The target is an Hpt domain-containing protein from Achromobacter.

Target sequence: LGRTLSELTGIAWESPAATGSAEDLKDGQAILDALRQTFLQSCKASLETLRHAQAQGDTAQLLAELHSLGGALNVFRVHDVARDCSELDQAVRQTGIAANAAAIDRLCDALRQMEQHLPPGT

Starting nanobody, numbered sequentially rather than by an antibody scheme: EVQLVESGGGLVQPGGSLRLSCAASDYIESFAYLGWYRQAPGKGREFVAAILFNGPPDYADSVKGRFTISRDNSKNTVYLQMNSLRAEDTAVYYCAAVRFGDPPRIYWGQGTQVTVSS

Predicted complex (target, then binder):
Amino acid sequence: LGRTLSELTGIAWESPAATGSAEDLKDGQAILDALRQTFLQSCKASLETLRHAQAQGDTAQLLAELHSLGGALNVFRVHDVARDCSELDQAVRQTGIAANAAAIDRLCDALRQMEQHLPPGT
Amino acid sequence: EVQLVESGGGLVQPGGSLRLSCAASDYIESFAYLGWYRQAPGKGREFVAAILFNGPPDYADSVKGRFTISRDNSKNTVYLQMNSLRAEDTAVYYCAAVRFGDPPRIYWGQGTQVTVSS
């Protein structure tokens, strides 16, 4: 069954802790909404880039995307997927894209699950 | 706890320029959000500009083309370059930052006054 973005990331996107004034709560929620949108768009872009690099056998592009994605995932505290990026980076460096197709597919599946939470028209 | 300290506000004539700075007490590379809000007397606080970690800078329509947000990671500082200033830009400007945790932490500075008056 479908998992929420909060379950996939470990971030309480929909219920930030209420602190300070009503204005602080409103502005804080708007900031979190913008961050959620940016994160999901980044997941979509990374998915597309990883798929393209894999299809073309472009190891340099794939490794560059893993590095960029891993950094973003760490900032957003999605540590398990960030670790997967780091491990896949090392594995691809050692044995190439084709030998690691299953791991690449699993990473792309994780990104696809997150991307499904984008609002329509994005 | 992270502290944000704004500076660079002041009195400027219409058409003039100011650069605001927001110094953070921790490394700004760890923040998912670095941004500026402003509040004019008798109005609600409004969004001005932000750098979201993985996106291009974002701006309110009212400041696009006139304001530029940037950051200098080596100085742990976020900047707002304000050009072609107008009377309606008069406000207290606040720096905001988000670092994720459980729950997410949102930090606000104390503000710096910008007054655009002839």

All structures and outcomes here are computed predictions, untested by experiment.

For the binder changes Leu52Val, Pro104Ser and Ile106Pro together, the model expects binding to fall sharply from the starting design. Originally, Leu52 in CDR2 rests on target Ala34, Leu35 and Thr38, while in CDR3 Pro104 meets target Leu32 and Ile106 meets target Gly28. The variant cannot be placed reliably on the target. Lost nonpolar surface or a reshaped CDR3 could be responsible, but no single change can be blamed.

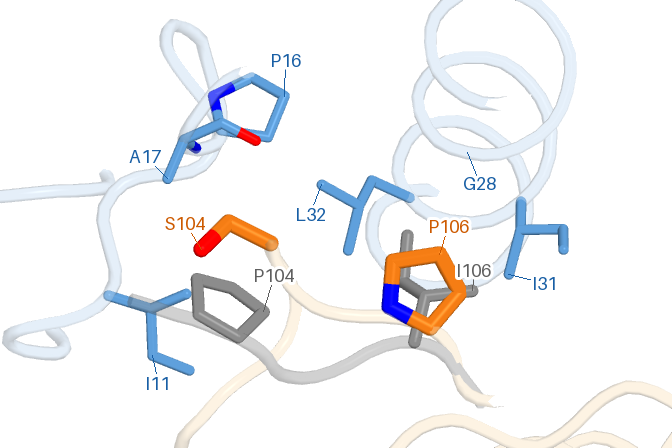
Ile106Pro and Pro104Ser overlaid on the earlier pose near target Gly28 and Leu32, with old side chains gray, new ones orange and target residues blue. Each close-up shows one of several predicted models, with close polar atoms joined by dashes; the text goes by what most predictions agree on, which may be fewer bonds.

Phe100Ile in CDR3 is evaluated for its effect on binding, and the prediction is favorable. Isoleucine keeps the packing on target Ile11, Trp13 and Phe76, but gives up Leu35 and Arg77. Elsewhere, binder Phe53 gains target Leu35, binder Val98 gains target Ile31, and binder Ile106 forms a backbone hydrogen bond with target Ala17, although binder Asn54 loses its bond to target Ser42. The smaller hydrophobic side chain may let neighboring residues settle better. The change is carried forward.

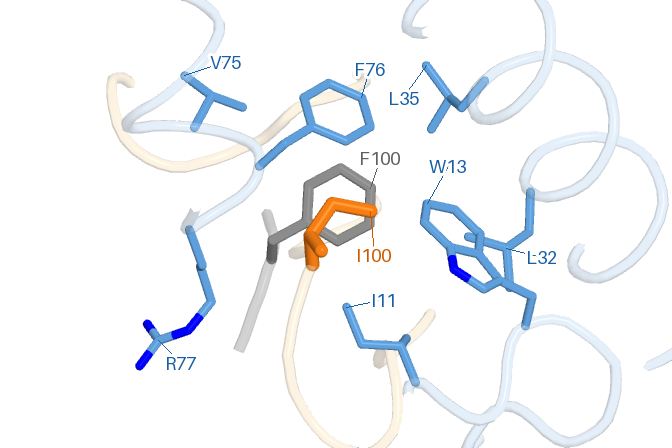
Phe100Ile among target Ile11, Trp13, Leu35, Phe76 and Arg77.

Pro104Ala likely disfavors complex formation strongly. In the best design so far, this CDR3 proline lies against target Ile11, Pro16 and Leu32, and its backbone hydrogen-bonds to that of target Ala17. With alanine, no dependable arrangement emerges. The ring probably supplies both packing surface and a restraint on the loop that a methyl group cannot replace.

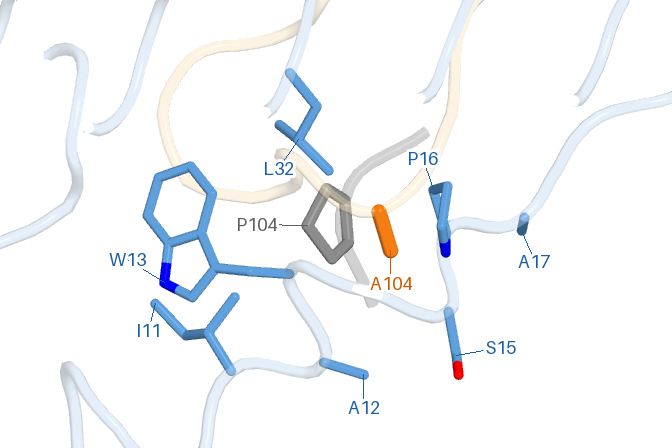
Pro104Ala overlaid on the earlier pose near target Ile11, Pro16, Ala17 and Leu32.

With Pro56Lys, Pro57Thr and Ile106Leu, the model expects binding to rise. CDR2 positions 56 and 57 make no lasting target contact before or after. Binder Ile106 packs against target Pro16 and Gly28 and bonds to the Ala17 backbone, whereas leucine only grazes that area. Binder Asn54 regains its hydrogen bond to target Ser42, and framework Trp108 switches its bond from the backbone of target Asp24 to the side chain. These contacts do not clearly explain the gain, and all three changes are kept together.

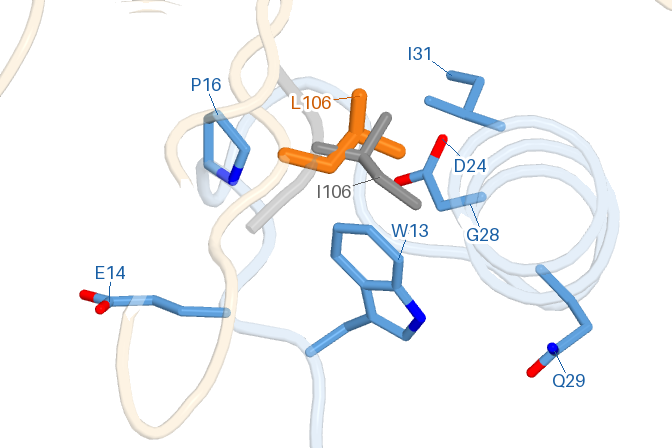
Ile106Leu beside target Pro16, Asp24, Gly28 and Ile31.

When Phe53Ile in CDR2 is evaluated, the predicted effect on binding is very unfavorable. The phenylalanine sits in a largely hydrophobic patch formed by target helix residues Leu35, Thr38, Phe39, Ala72, Val75 and Phe76. Isoleucine reaches only Val75 there, and binder Ala32 loses target Phe76. A short, branched side chain apparently cannot span the space that the flat ring fills.

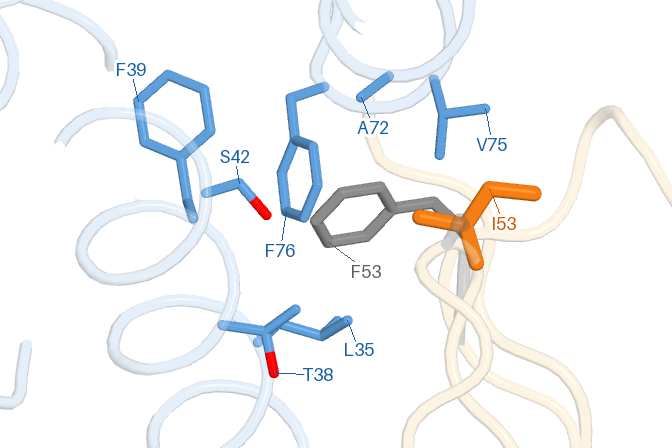
Phe53Ile with target Leu35, Phe39, Val75 and Phe76.

Together, Phe53Trp, Asn54Leu and Pro103Ile likely disfavor complex formation by a wide margin. Tryptophan touches the same target residues as phenylalanine, but leucine's side chain cannot hydrogen-bond to target Ser42, and CDR3 position 103 loses its faint contact with target Ala12. The bond from binder Trp108 to target Asp24 also disappears. Extra bulk or lost polar pairing may matter, though the effects cannot be separated.

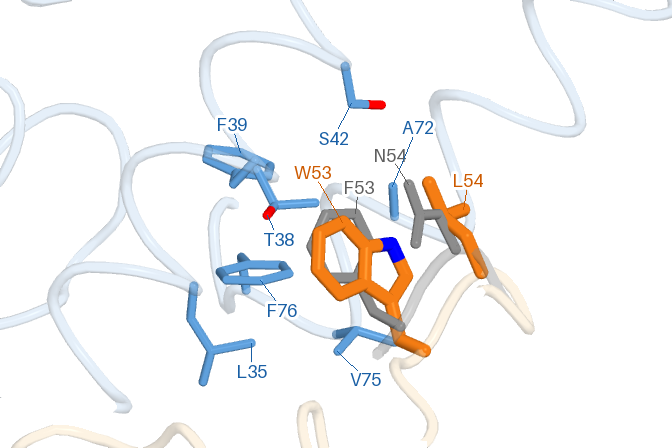
Phe53Trp and Asn54Leu near target Phe39, Ser42 and Phe76.

For Tyr33His, Ile100Gly and Gly101Ala, the model expects a steep fall in binding. Beforehand, Tyr33 in CDR1 covers target Ile31 and Leu35, binder Ile100 leans on target Phe76, and binder Gly101 brushes target Arg77. The variant has no trustworthy placement, possibly because it sheds hydrophobic surface in two loops at once.

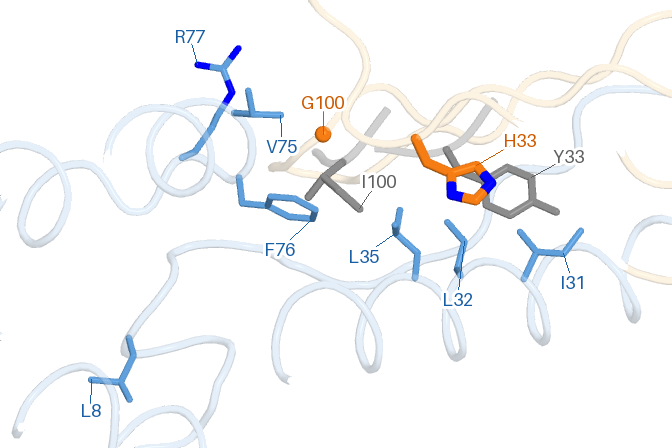
Ile100Gly and Tyr33His with target Ile31, Leu35 and Phe76.

Pro104Ala is evaluated again, now in the design carrying Lys56, Thr57 and Leu106, and the prediction is strongly unfavorable. Here the proline rests on target Trp13 and Leu32, and alanine again leaves the binder's position uncertain. The same result in two backgrounds suggests that this loop depends on the proline itself.

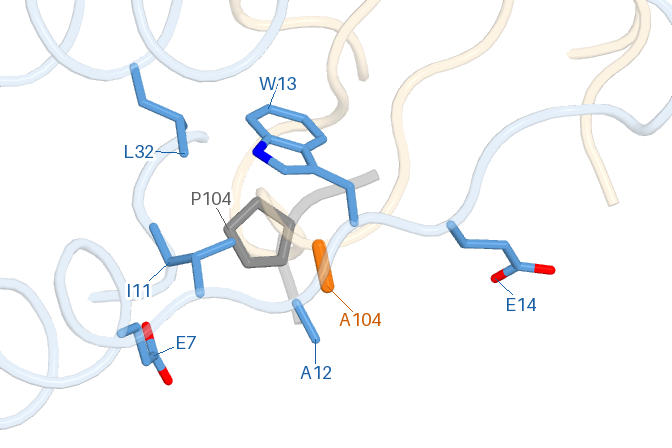
Pro104Ala overlaid on the earlier pose near target Trp13 and Leu32.

Tyr33Gln likely disfavors complex formation. Glutamine keeps the tyrosine's contact with target Leu35 but loses Ile31. In the binder framework, Arg45 loses its salt bridge to target Asp27, and Trp108 its hydrogen bond to target Asp24. A flexible amide seems a poorer cover than an aromatic ring for this nonpolar helix face.

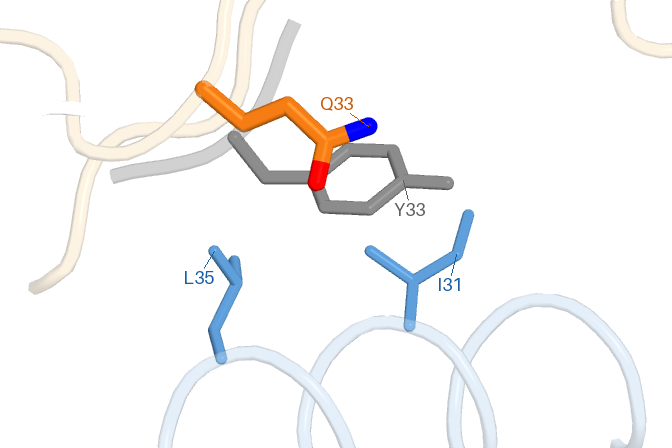
Tyr33Gln beside target Ile31 and Leu35.

For Leu52Phe, the model expects binding to rise. Phenylalanine keeps the leucine's contacts with target Leu35 and Thr38 and extends to Ala34. Binder Lys56 now hydrogen-bonds to target Thr38, while binder Asn54 lets go of target Ser42. The broader ring plausibly covers more of the helix, and this variant becomes the best design so far.

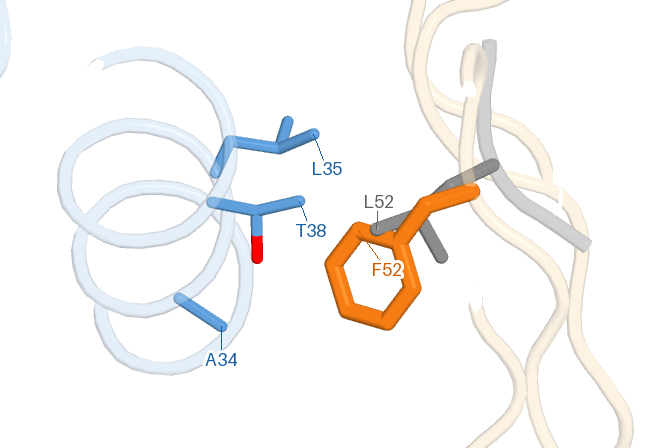
Leu52Phe beside target Ala34, Leu35 and Thr38.

Tyr33Glu, Phe52Ser and Leu106Trp are evaluated together, and the model's call is very unfavorable. Glutamate loses target Ile31, serine only skims target Leu35, and tryptophan trades target Pro16 for Trp13 and Ile31. The binder shifts, and its Arg45 parts from target Glu23. Removing two rings from the helix face while enlarging a CDR3 residue may push the interface out of register.

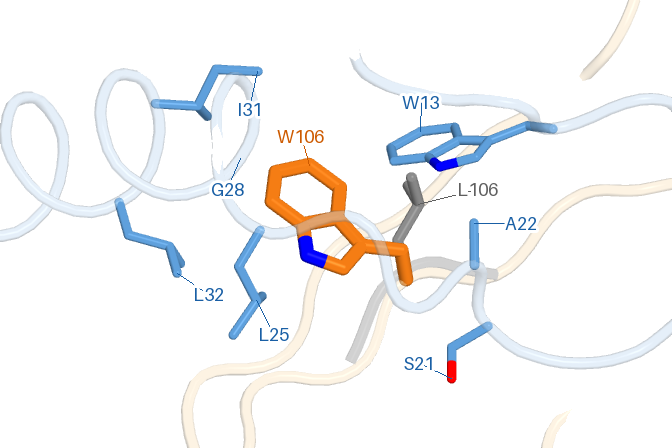
Leu106Trp near target Trp13 and Ile31, with the old binder overlaid on the new pose.

Phe52Lys likely disfavors complex formation. Lysine still lies along target Leu35 and Thr38 but misses Ala34. It takes over the hydrogen bond to target Thr38 from binder Lys56, and binder Asn54 recovers target Ser42. These polar contacts apparently do not repay the loss of the ring and the cost of placing a charge on a mostly nonpolar surface.

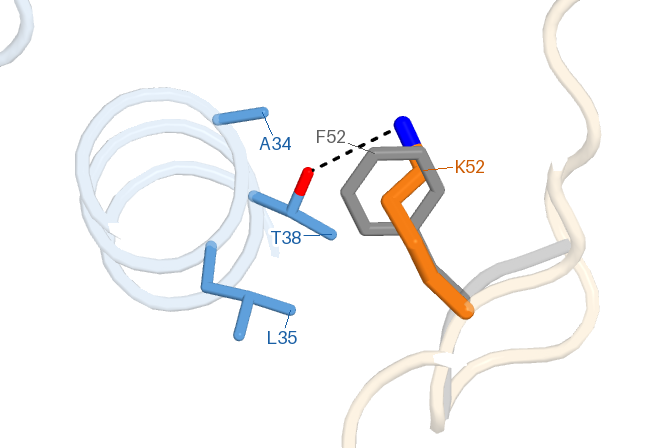
Phe52Lys beside target Ala34, Leu35 and Thr38.

For Gly101Ala alone, the model expects binding to hold. This CDR3 glycine lightly touches target Gly10, Ile11 and Arg77, and alanine brushes only Arg77. The edge of the interface seems to accept a methyl group without benefit, so glycine stays. The earlier loss with Tyr33His and Ile100Gly is therefore unlikely to come from Gly101Ala by itself.

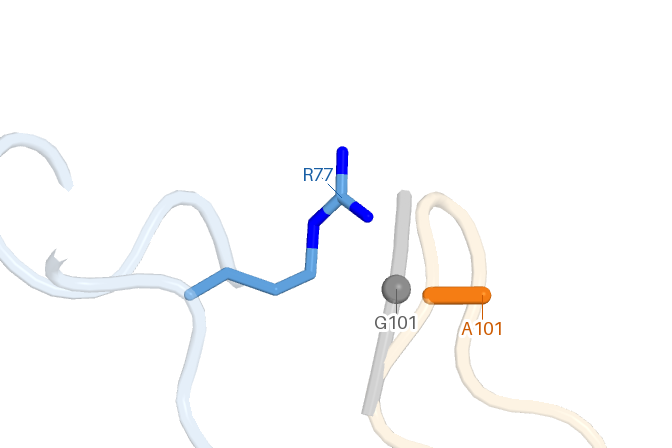
Gly101Ala near target Arg77.

Phe53Asp is evaluated for its effect on binding, and the prediction is strongly unfavorable. Aspartate abandons the ring's contacts with target Leu35, Thr38, Phe39, Ser42, Ala72 and Phe76, and meets only Val75. A short, charged group probably leaves the patch unfilled and is costly to take out of water. A restored bond from binder Asn54 to target Ser42 does not compensate.

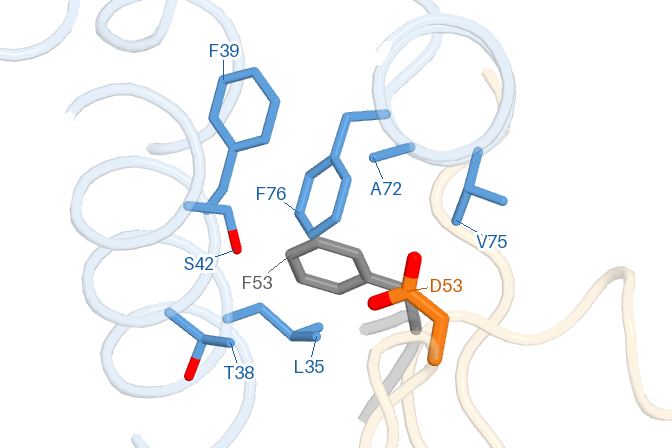
Phe53Asp with target Leu35, Phe39, Val75 and Phe76.

Phe53Met likely disfavors complex formation heavily. Methionine reaches target Ala72, Val75 and Phe76 but loses the stretch from Leu35 to Ser42, even though binder Asn54 bonds to target Ser42 again. As with isoleucine, being hydrophobic seems insufficient without the ring's breadth.

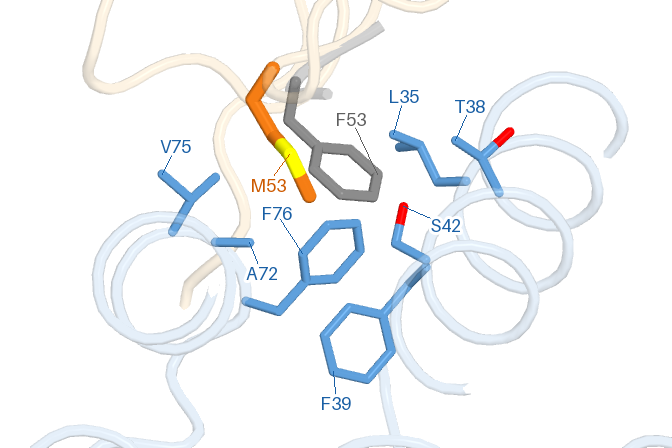
Phe53Met with target Leu35, Phe39, Ala72 and Phe76.

With Phe31Met, Val98Thr and Leu106Gln, the model expects binding to stay about level. CDR1 position 31 only grazes target Val75 either way. In CDR3, threonine resembles valine in shape and keeps its packing on target Ile31 and Leu35. Glutamine leaves target Pro16 for Gly28 and hydrogen-bonds to its backbone. The new bond comes with no net gain for the set, which is not kept.

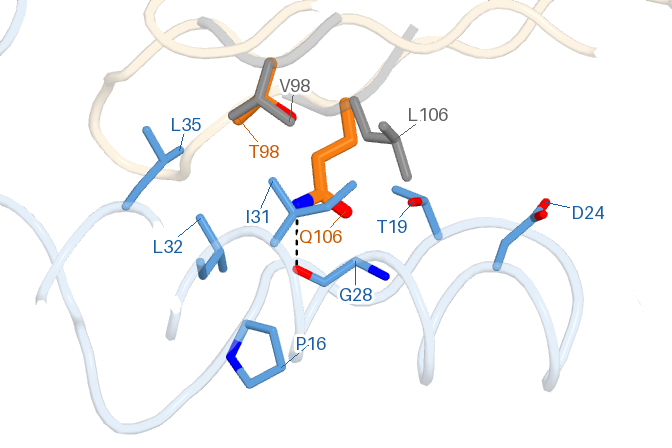
Leu106Gln and Val98Thr near target Pro16, Gly28, Ile31 and Leu35.

Ile100Met is evaluated, and the predicted effect on binding is neutral. Methionine keeps target Ile11 and Phe76 and adds Trp13 and Val75, but lacks the backbone hydrogen bond to target Arg77 that isoleucine makes in the best design so far. These differences may cancel, and isoleucine stays.

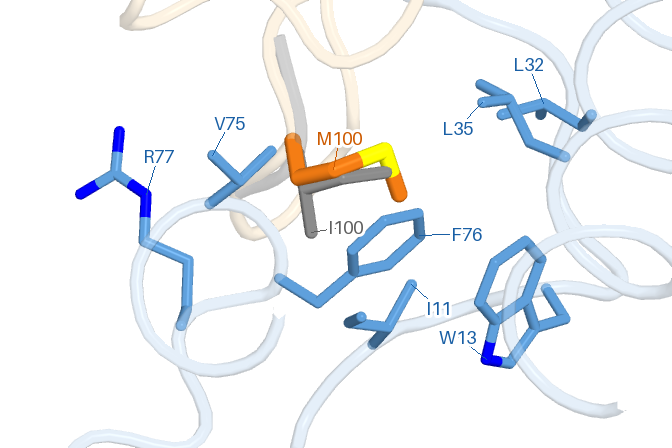
Ile100Met among target Ile11, Trp13, Val75, Phe76 and Arg77.

The best design overall carries Leu52Phe, Pro56Lys, Pro57Thr, Phe100Ile and Ile106Leu. It is predicted to bind far better than the start, with a confidently modeled interface.

Final sequence: EVQLVESGGGLVQPGGSLRLSCAASDYIESFAYLGWYRQAPGKGREFVAAIFFNGKTDYADSVKGRFTISRDNSKNTVYLQMNSLRAEDTAVYYCAAVRIGDPPRLYWGQGTQVTVSS

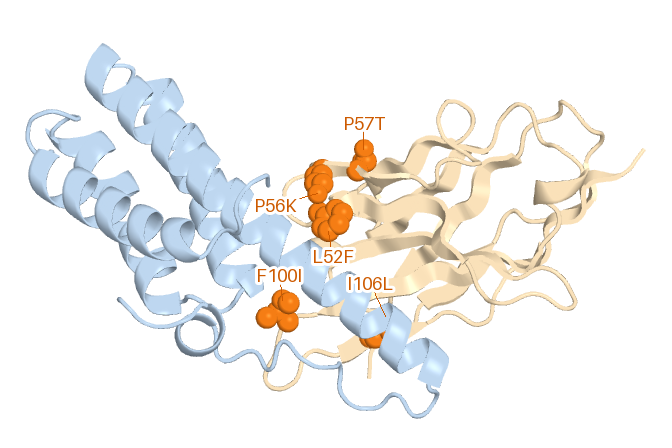
The whole final complex, with the target pale blue, the binder pale orange and side chains that differ from the start as orange spheres.

Against this target, the predictions favor aromatic cover for the nonpolar helix surfaces. Binder Phe53 spans target Leu35, Phe39, Ala72 and Phe76, binder Phe52 covers target Ala34, Leu35 and Thr38, and binder Tyr33 covers target Ile31 and Leu35. In CDR3, they favor proline at 104 against target Leu32, and isoleucine or methionine at 100 against target Ile11 and Phe76. Framework Arg45 pairs with target Asp24 and Asp27, and framework Trp108 bonds to target Asp24, though neither binder position is varied.

The model tolerates alanine at binder position 101 and the combined changes at 31, 98 and 106. It disfavors smaller or charged replacements for binder Phe53, glutamine at 33, lysine at 52 and alanine at 104. Where a variant gains a hydrogen bond but loses a ring at 52 or 53, the predictions favor keeping the ring.